Mutating a helical minibinder against a Solibacillus antibiotic biosynthesis monooxygenase

Target, the monooxygenase or possibly one domain of it: MFTVTNRICVKKGFGHKMAPAFIASKSLLNWDGFNKVEVNVCTQPEDHDEMNIMSYWDTLEQFESWRISDDFKAIHSRQASGSGESPVISNRVVISEIAGVLAK

Starting binder, 75 residues: SEELRRLIREEFENMFEVTLEQTGMDEKELRKILQEYVDEFLRKASQISSEKKIFSLAQYYAMFFFMNVLYKNSQ

Structure prediction before any mutation:
């Protein structure tokens, strides 16, 4: 089982405001291999908020079937550049294999 | 396919509702803005053959709509 975490730095005040958007897709609950998504907001920094959008997947192949190809990366880059108006400062996607769990 | 079209509509409508709640904008005006993002999505989707990737593209355009409106409304 894998986690895919999008670590997003956003302009101050937008962390909690944006969180509902990342859980808006009801159809994702029916996608093969999707388990859950958690949205974490850190407001400790003074000049920005931090978000971790952590999704849980059975396999990376199932996640990649959701992920848009390199064509989307080109489209996304043009949209971000063309809009210029976004609360997002930066992001980094981190993919991890779950190596162990201790839970109640 | 008709199932894909339904899922796409649902993605945009769910994000519209979140955006309306977060911004409190006039519903009619927000619908006009949403339509701009839907129209652009449809133009880009015509170049994609995979239904899974078309659906994922819809999710990204819904998110683009939300982010742009939320930010502009906060200024």
């Amino acid at each position: 089982m894998f986690t895919v975490t999008n670590r997003i730095c956003v302009k101050k005040g937008f962390g909690h405001k944006m969180a509902p958007a990342f859980i808006a897709s009801k159809s994702l609950l029916n996608w093969d291999g999707f388990n859950k998504v958690e949205v974490n907001v850190c407001t400790q920094p003074e000049d920005h908020d931090e978000m971790n959008i952590m999704s849980y997947w059975d396999t990376l192949e199932q996640f990649e079937s959701w992920r848009i190809s390199d064509d989307f990366k080109a489209i996304h880059s043009r949209q971000a550049s063309g809009s210029g108006e976004s609360p997002v400062i930066s992001n980094r996607v981190v993919i991890s294999e779950i190596a162990g769990v201790l839970a109640k | 396919s008709e199932e894909l079209r339904r899922l796409i509509r649902e993605e945009f409508e769910n994000m519209f509702e979140v955006t309306l709640e977060q911004t409190g904008m006039d519903e009619k005006e927000l619908r006009k803005i949403l339509q701009e993002y839907v129209d652009e999505f449809l133009r880009k989707a015509s170049q994609i053959s995979s239904e899974k990737k078309i659906f994922s593209l819809a999710q990204y355009y819904a998110m683009f709509f939300f982010m742009n409106v939320l930010y502009k409304n906060s200024q």

At the outset, binder helix 1 lay along target P20 to S27. Helix 3 covered a nonpolar stretch of the target (F14, M18, A21, F22, P87, V88) and reached across to its I68 and F72. All structures and binding outcomes here were computed, not measured. Each design was made from, and compared with, the best so far, called the reference. Mutations always refer to the binder.

1. E10K with N14S was disfavored by the calculation. Binder N14 had hydrogen-bonded to the backbone of target A24, whereas the shorter serine only rested against that residue. K10 lost the glutamate's faint contact with target K26, and like charges may have contributed.

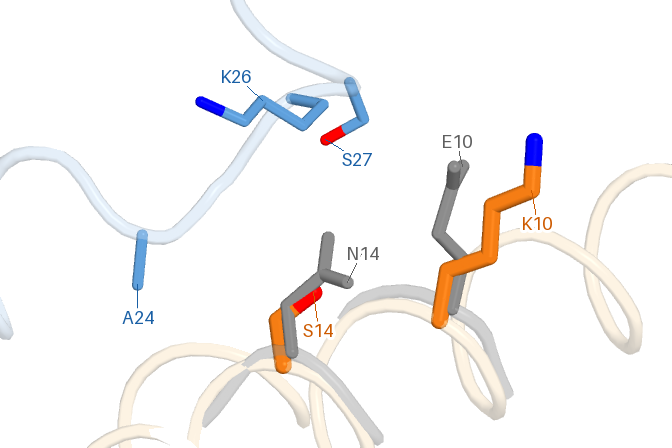
N14S and E10K near target A24, K26 and S27, with old side chains gray, new ones orange and target residues blue. Dashes in these pictures mark polar contacts in a single prediction; a bond that most other predictions lack is treated as absent in the text.

2. With L7Q and Y71N, the modelled interaction got weaker. Binder L7 had only grazed the target. N71 kept the tyrosine's hydrogen bond to target K11 but no longer touched F14 or S86, suggesting that the ring's broad surface mattered beyond its hydroxyl.

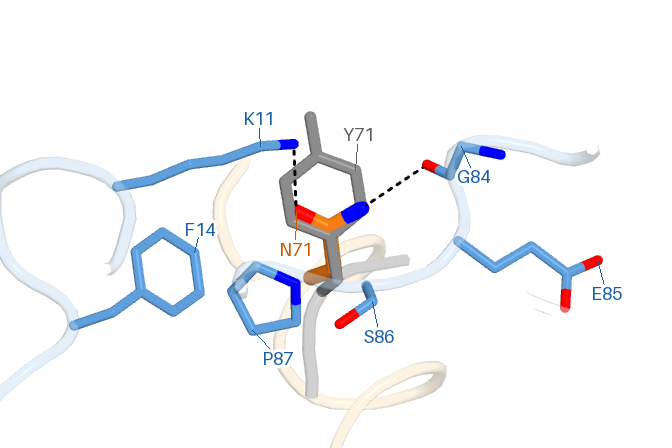
Y71N beside target K11, F14 and G84 to P87.

3. E11G plus F66M was predicted to be strongly deleterious. No reliable bound arrangement emerged. Glycine removed the side chain that had hydrogen-bonded to target S25 and S27, and methionine replaced a rigid ring lying on target M18 and A21. Either could have been responsible.

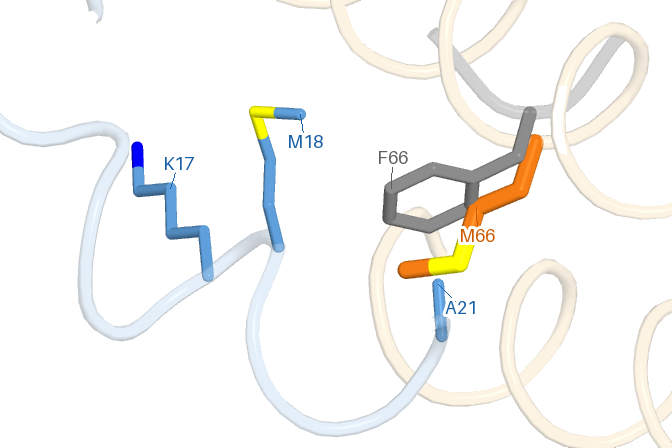
F66M with target K17, M18 and A21.

4. E11K and Y61R gave what was expected to be a much weaker binder. Again the complex could not be modelled with confidence. Binder Y61 had only brushed target Q79, so I suspect the lysine, which replaced a hydrogen-bond acceptor at target S25 and S27 with a long cation.

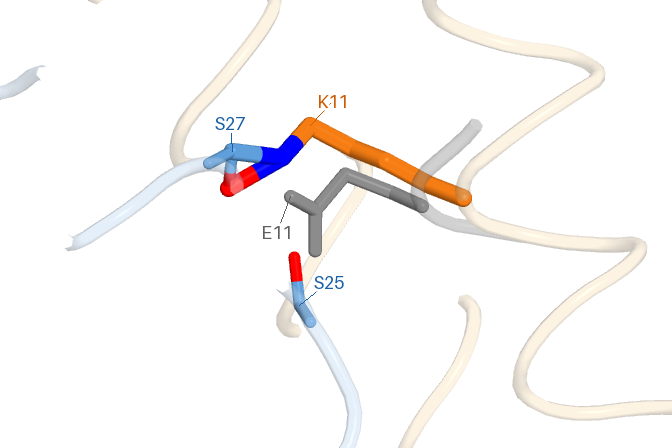
E11K facing target S25 and S27.

5. L7P with F55M was predicted to be neutral. The flexible methionine settled against target S27 and W31, which the phenylalanine had skimmed, and binder Q59 gained hydrogen bonds to target S27 and W66. Proline, which can disrupt a helix, may have offset these gains. The starting design remained the reference.

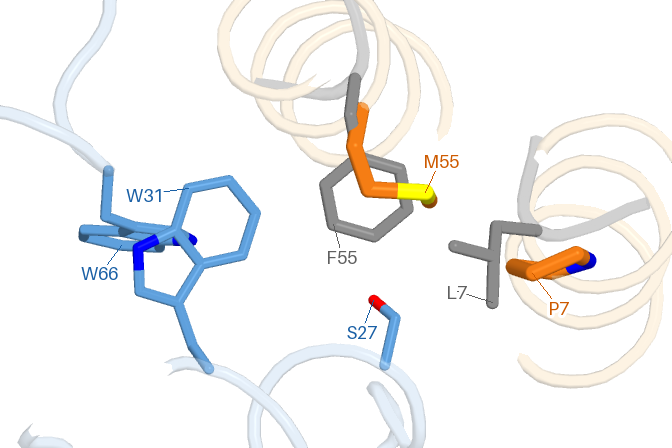
F55M and L7P with target S27, W31 and W66.

6. The calculation disfavored F55Y, M63Q, F64Y and N68H together. Y55 added hydrogen bonds to target S25 and the L28 backbone, H68 bonded to the target E85 backbone, and position 64 moved from target Q79 to H76. However, Q63 lost methionine's contact with target A21, and binder N14 lost its backbone bond. The new polar contacts apparently did not compensate.

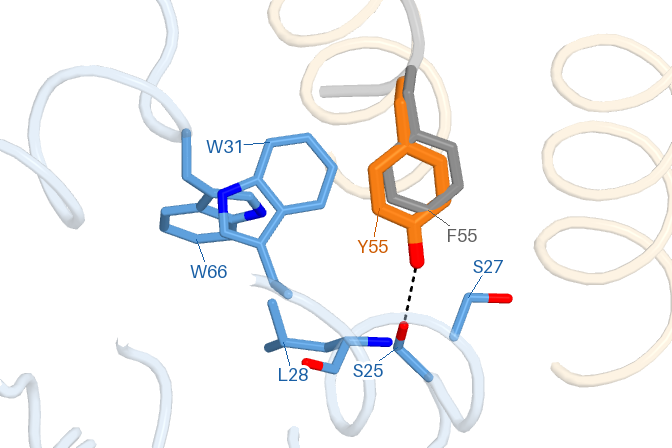
F55Y among target S25, S27, L28, W31 and W66.

7. E40Q and L57W left the modelled interaction about the same. Position 40 had no lasting target contact either way. Tryptophan only grazed target F72, where leucine had packed, so the extra bulk brought no evident benefit.

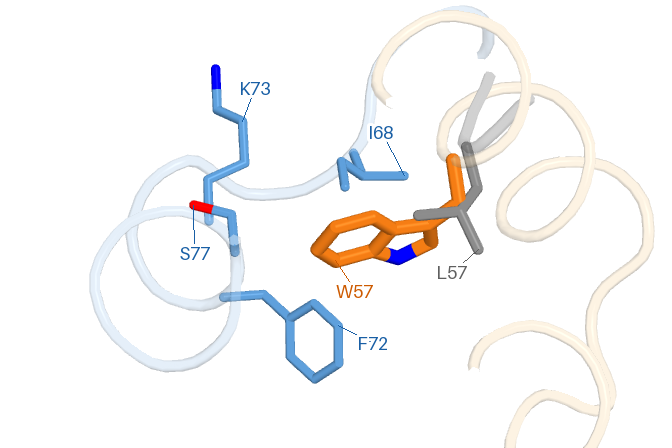
L57W near target I68, F72, K73 and S77.

8. F55V with L70F was favored by the calculation and became the reference. F70 kept leucine's contacts with target F14 and K17 and extended to M18 and P87, plausibly filling this nonpolar patch better. V55 hardly met the target, but its smaller size may have made room nearby: binder Q59 bonded to target S27 and W66, and binder E11 to the S27 backbone. Neither mutation was tested alone.

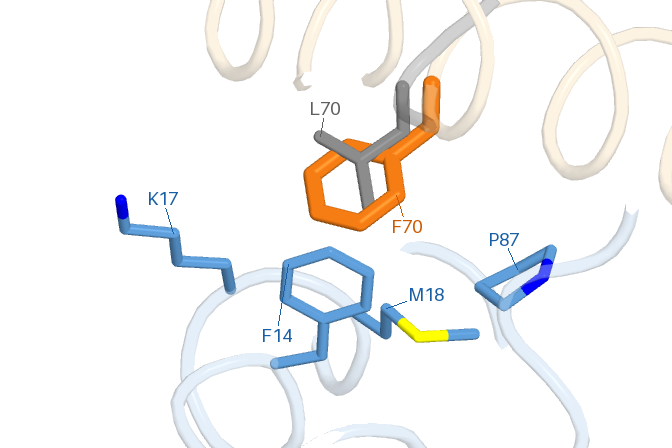
L70F against target F14, K17, M18 and P87.

9. The modelled interaction got much weaker with E11H and L57N. Histidine still bonded to target S25 and S27 but lost the S27 backbone bond, and binder Q59 also let go of S27. N57 put an amide against target I68 and F72, probably a poor trade for leucine beside such greasy side chains.

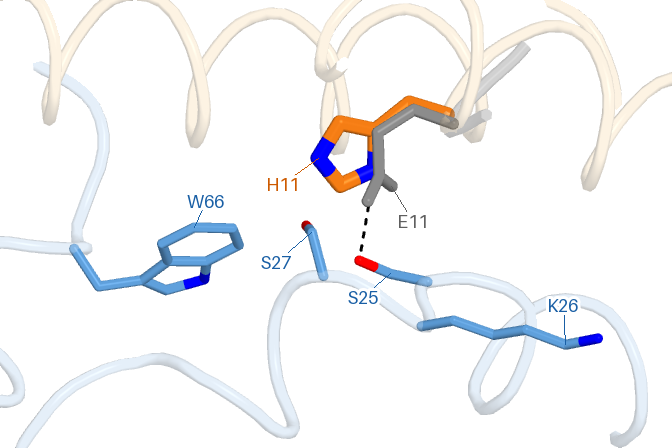
E11H with target S25, K26, S27 and W66.

10. Q59R plus Y61D was predicted to be deleterious. Arginine still lay against target S25 and W66 but made none of glutamine's hydrogen bonds to them or to S27, a likely cost. D61 only brushed target H76, where tyrosine had made no consistent contact.

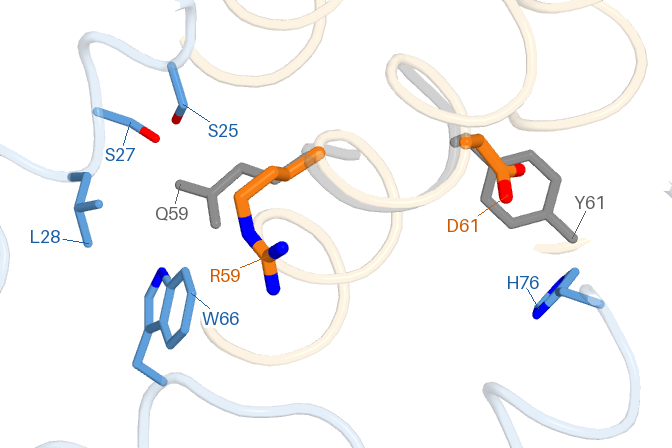
Q59R and Y61D with target S25, S27, L28, W66 and H76.

11. V55L with F70L was expected to make a weaker binder. L55 reached target W31, but L70 fell short of target P87, and binder E11 lost its bond to the S27 backbone. This fit a preference for a ring at 70, a smaller residue at 55, or both.

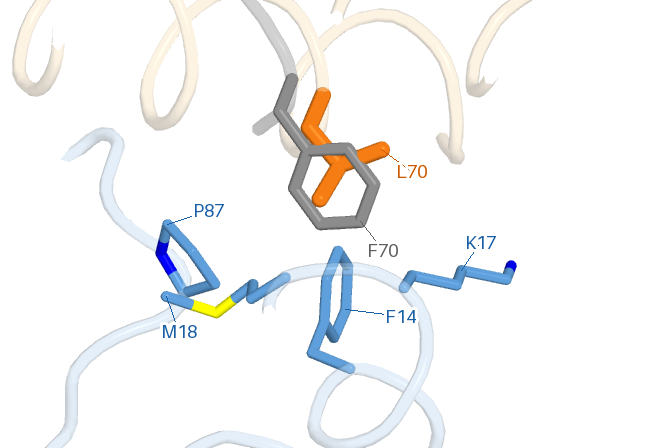
F70L beside target F14, K17, M18 and P87.

12. V18I, Q59N, Y60L and F64L were strongly disfavored by the calculation. N59, one methylene shorter than glutamine, lost the hydrogen bonds to target S25, S27 and W66. I18 traded target A21 for A24, L60 moved from target I68 and H76 to F72 and I75, and L64 picked up I75 and Q79. The lost bonds were a plausible cause, though not isolated.

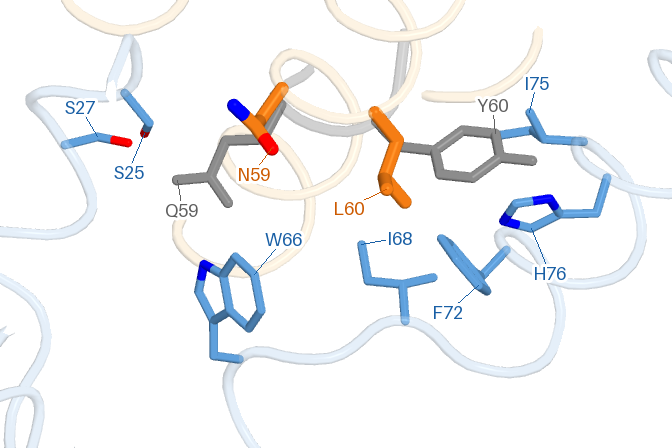
Y60L and Q59N with target S25, S27, W66, I68, F72, I75 and H76.

13. M15P and K44L made the modelled interaction much weaker. Position 44 stayed clear of the target, but proline gave up methionine's packing against target A21 and A24. The binder shifted and its N14 lost hold of A24, consistent with proline distorting helix 1 within the interface.

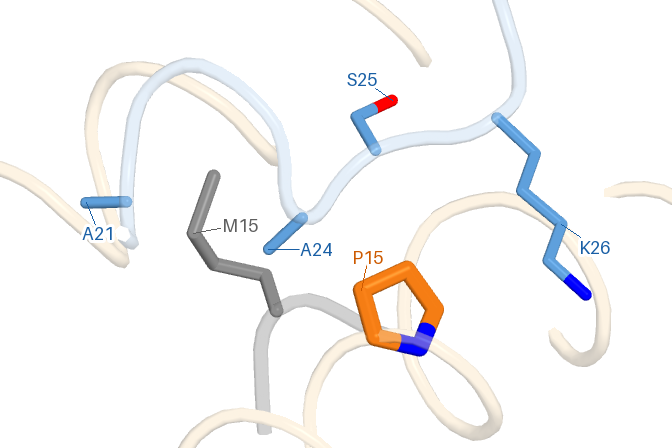
M15P near target A21, A24, S25 and K26.

14. M63V with F64Y was predicted to be highly deleterious. Valine kept target F22 but, like glutamine earlier, lost A21, and binder V18 came off A21 too. Y64 merely skimmed target Q79. Methionine's long nonpolar chain seemed better suited to spanning A21 and F22.

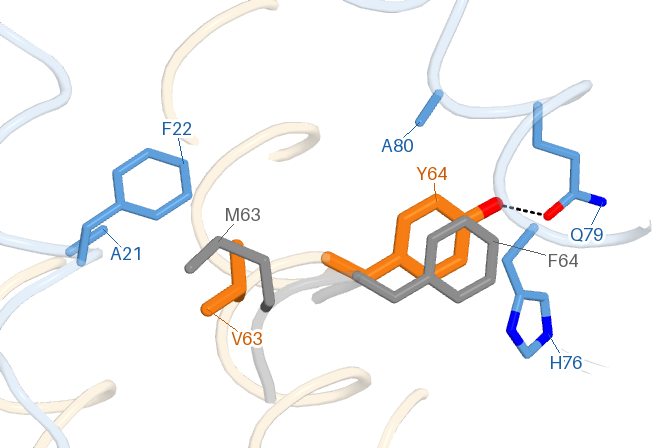
F64Y and M63V with target A21, F22, H76, Q79 and A80.

15. V18Y plus L57Y was expected to bind much more weakly. Both tyrosines kept the old contacts, with target P20 and A21 and with F72 respectively, and Y18 added a bond to the target K17 backbone. Yet binder N14 and E11 lost their bonds to the target backbone. Since tryptophan had been tolerated at 57, bulk at 18 displacing helix 1 seemed the likelier explanation.

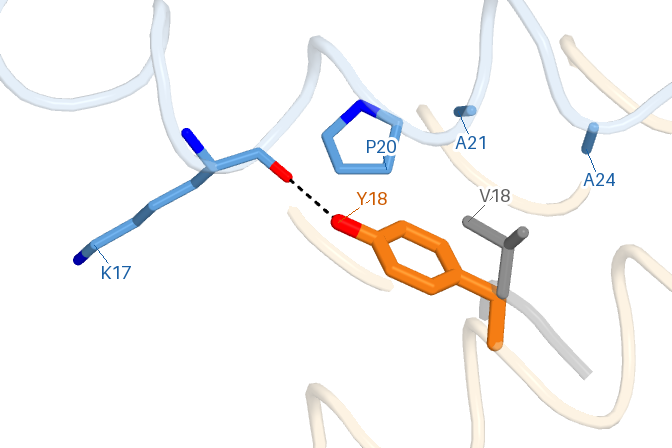
V18Y against target K17, P20, A21 and A24.

16. E10D, E11H, K52Y and K53Y were disfavored by the calculation. Y52 exchanged lysine's contact with target W31 and salt bridge to D32 for a patch around target T59, while Y53 lay against target R67 and I68 and bonded to D71. D10 made only faint contact, and H11 again lacked the target S27 backbone bond. The binder moved, taking its N14 off target A24 and its M15 off A21, which may have outweighed the gains.

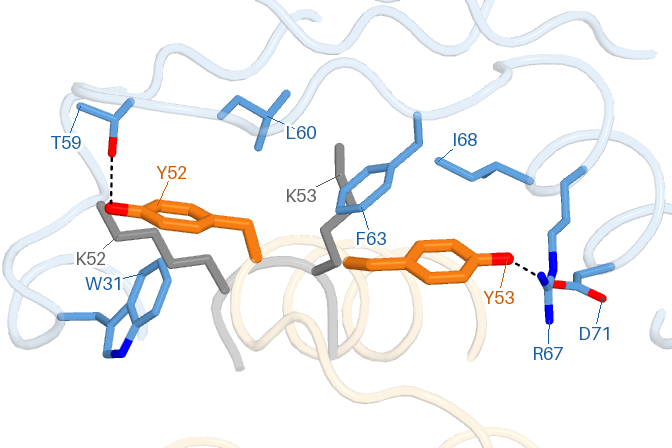
K53Y and K52Y, with the old binder laid onto the new pose, near target W31, T59, L60, F63, R67, I68 and D71.

17. E11T, K44L, V55T and Y61W were predicted to be beneficial and were carried forward. L44 and W61 both met target H76, with W61 also covering S77, where their predecessors had made no lasting contact. T55 touched and hydrogen-bonded to target W31, and binder K52 engaged target S65 and W66. T11 kept only the bond to target S25, so glutamate was not essential. The gains apparently outweighed losing binder Q59's bonds to target S27 and W66 and binder F70's contact with P87, but no single mutation could be credited.

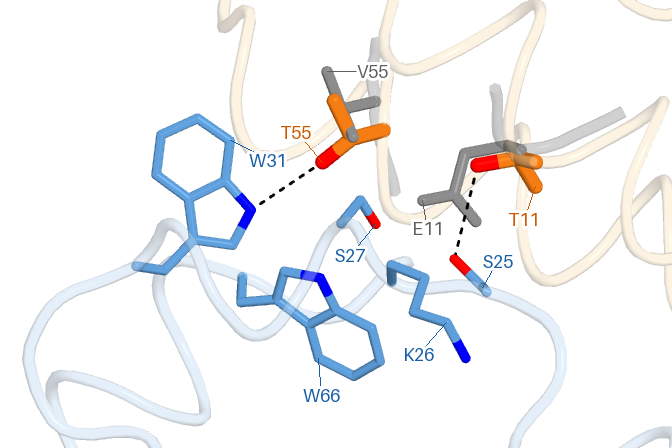
E11T and V55T with target S25, K26, S27, W31 and W66.

Design 17 was the best overall, with a confidently modelled interface, and was expected to be a much stronger binder than the start. It carried E11T, K44L, F55T, Y61W and L70F.

Final binder: SEELRRLIRETFENMFEVTLEQTGMDEKELRKILQEYVDEFLRLASQISSEKKITSLAQYWAMFFFMNVFYKNSQ

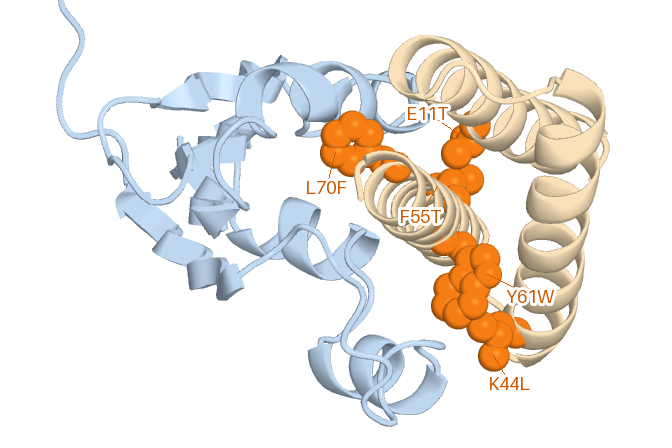
The final complex, with the target pale blue, the binder pale orange and side chains that differ from the start as orange spheres.

Bearing in mind that mutations always came in groups, the predictions favored nonpolar coverage of target F14, M18, A21, F22 and P87: long methionines at binder 15, 63 and 67, a compact valine at 18, and rings at 66, 70 and 71, with Y71 also bonding to target K11. Around target A24 to W31, they favored polar side chains of suitable reach: binder N14 for the A24 backbone, T11 and Q59 for S25, and a small residue such as threonine at 55 for W31. On the far side, they favored leucine at binder 57 against target I68 and F72, and L44 and W61 against target H76.

The changes to avoid, going by the predictions, were proline at binder 15, bulk at 18, shorter or polar replacements at 63 and 71, arginine or asparagine at 59, and glycine, lysine or histidine at 11. New contacts generally did not pay when helix 1 lost its hold on target A21 and A24.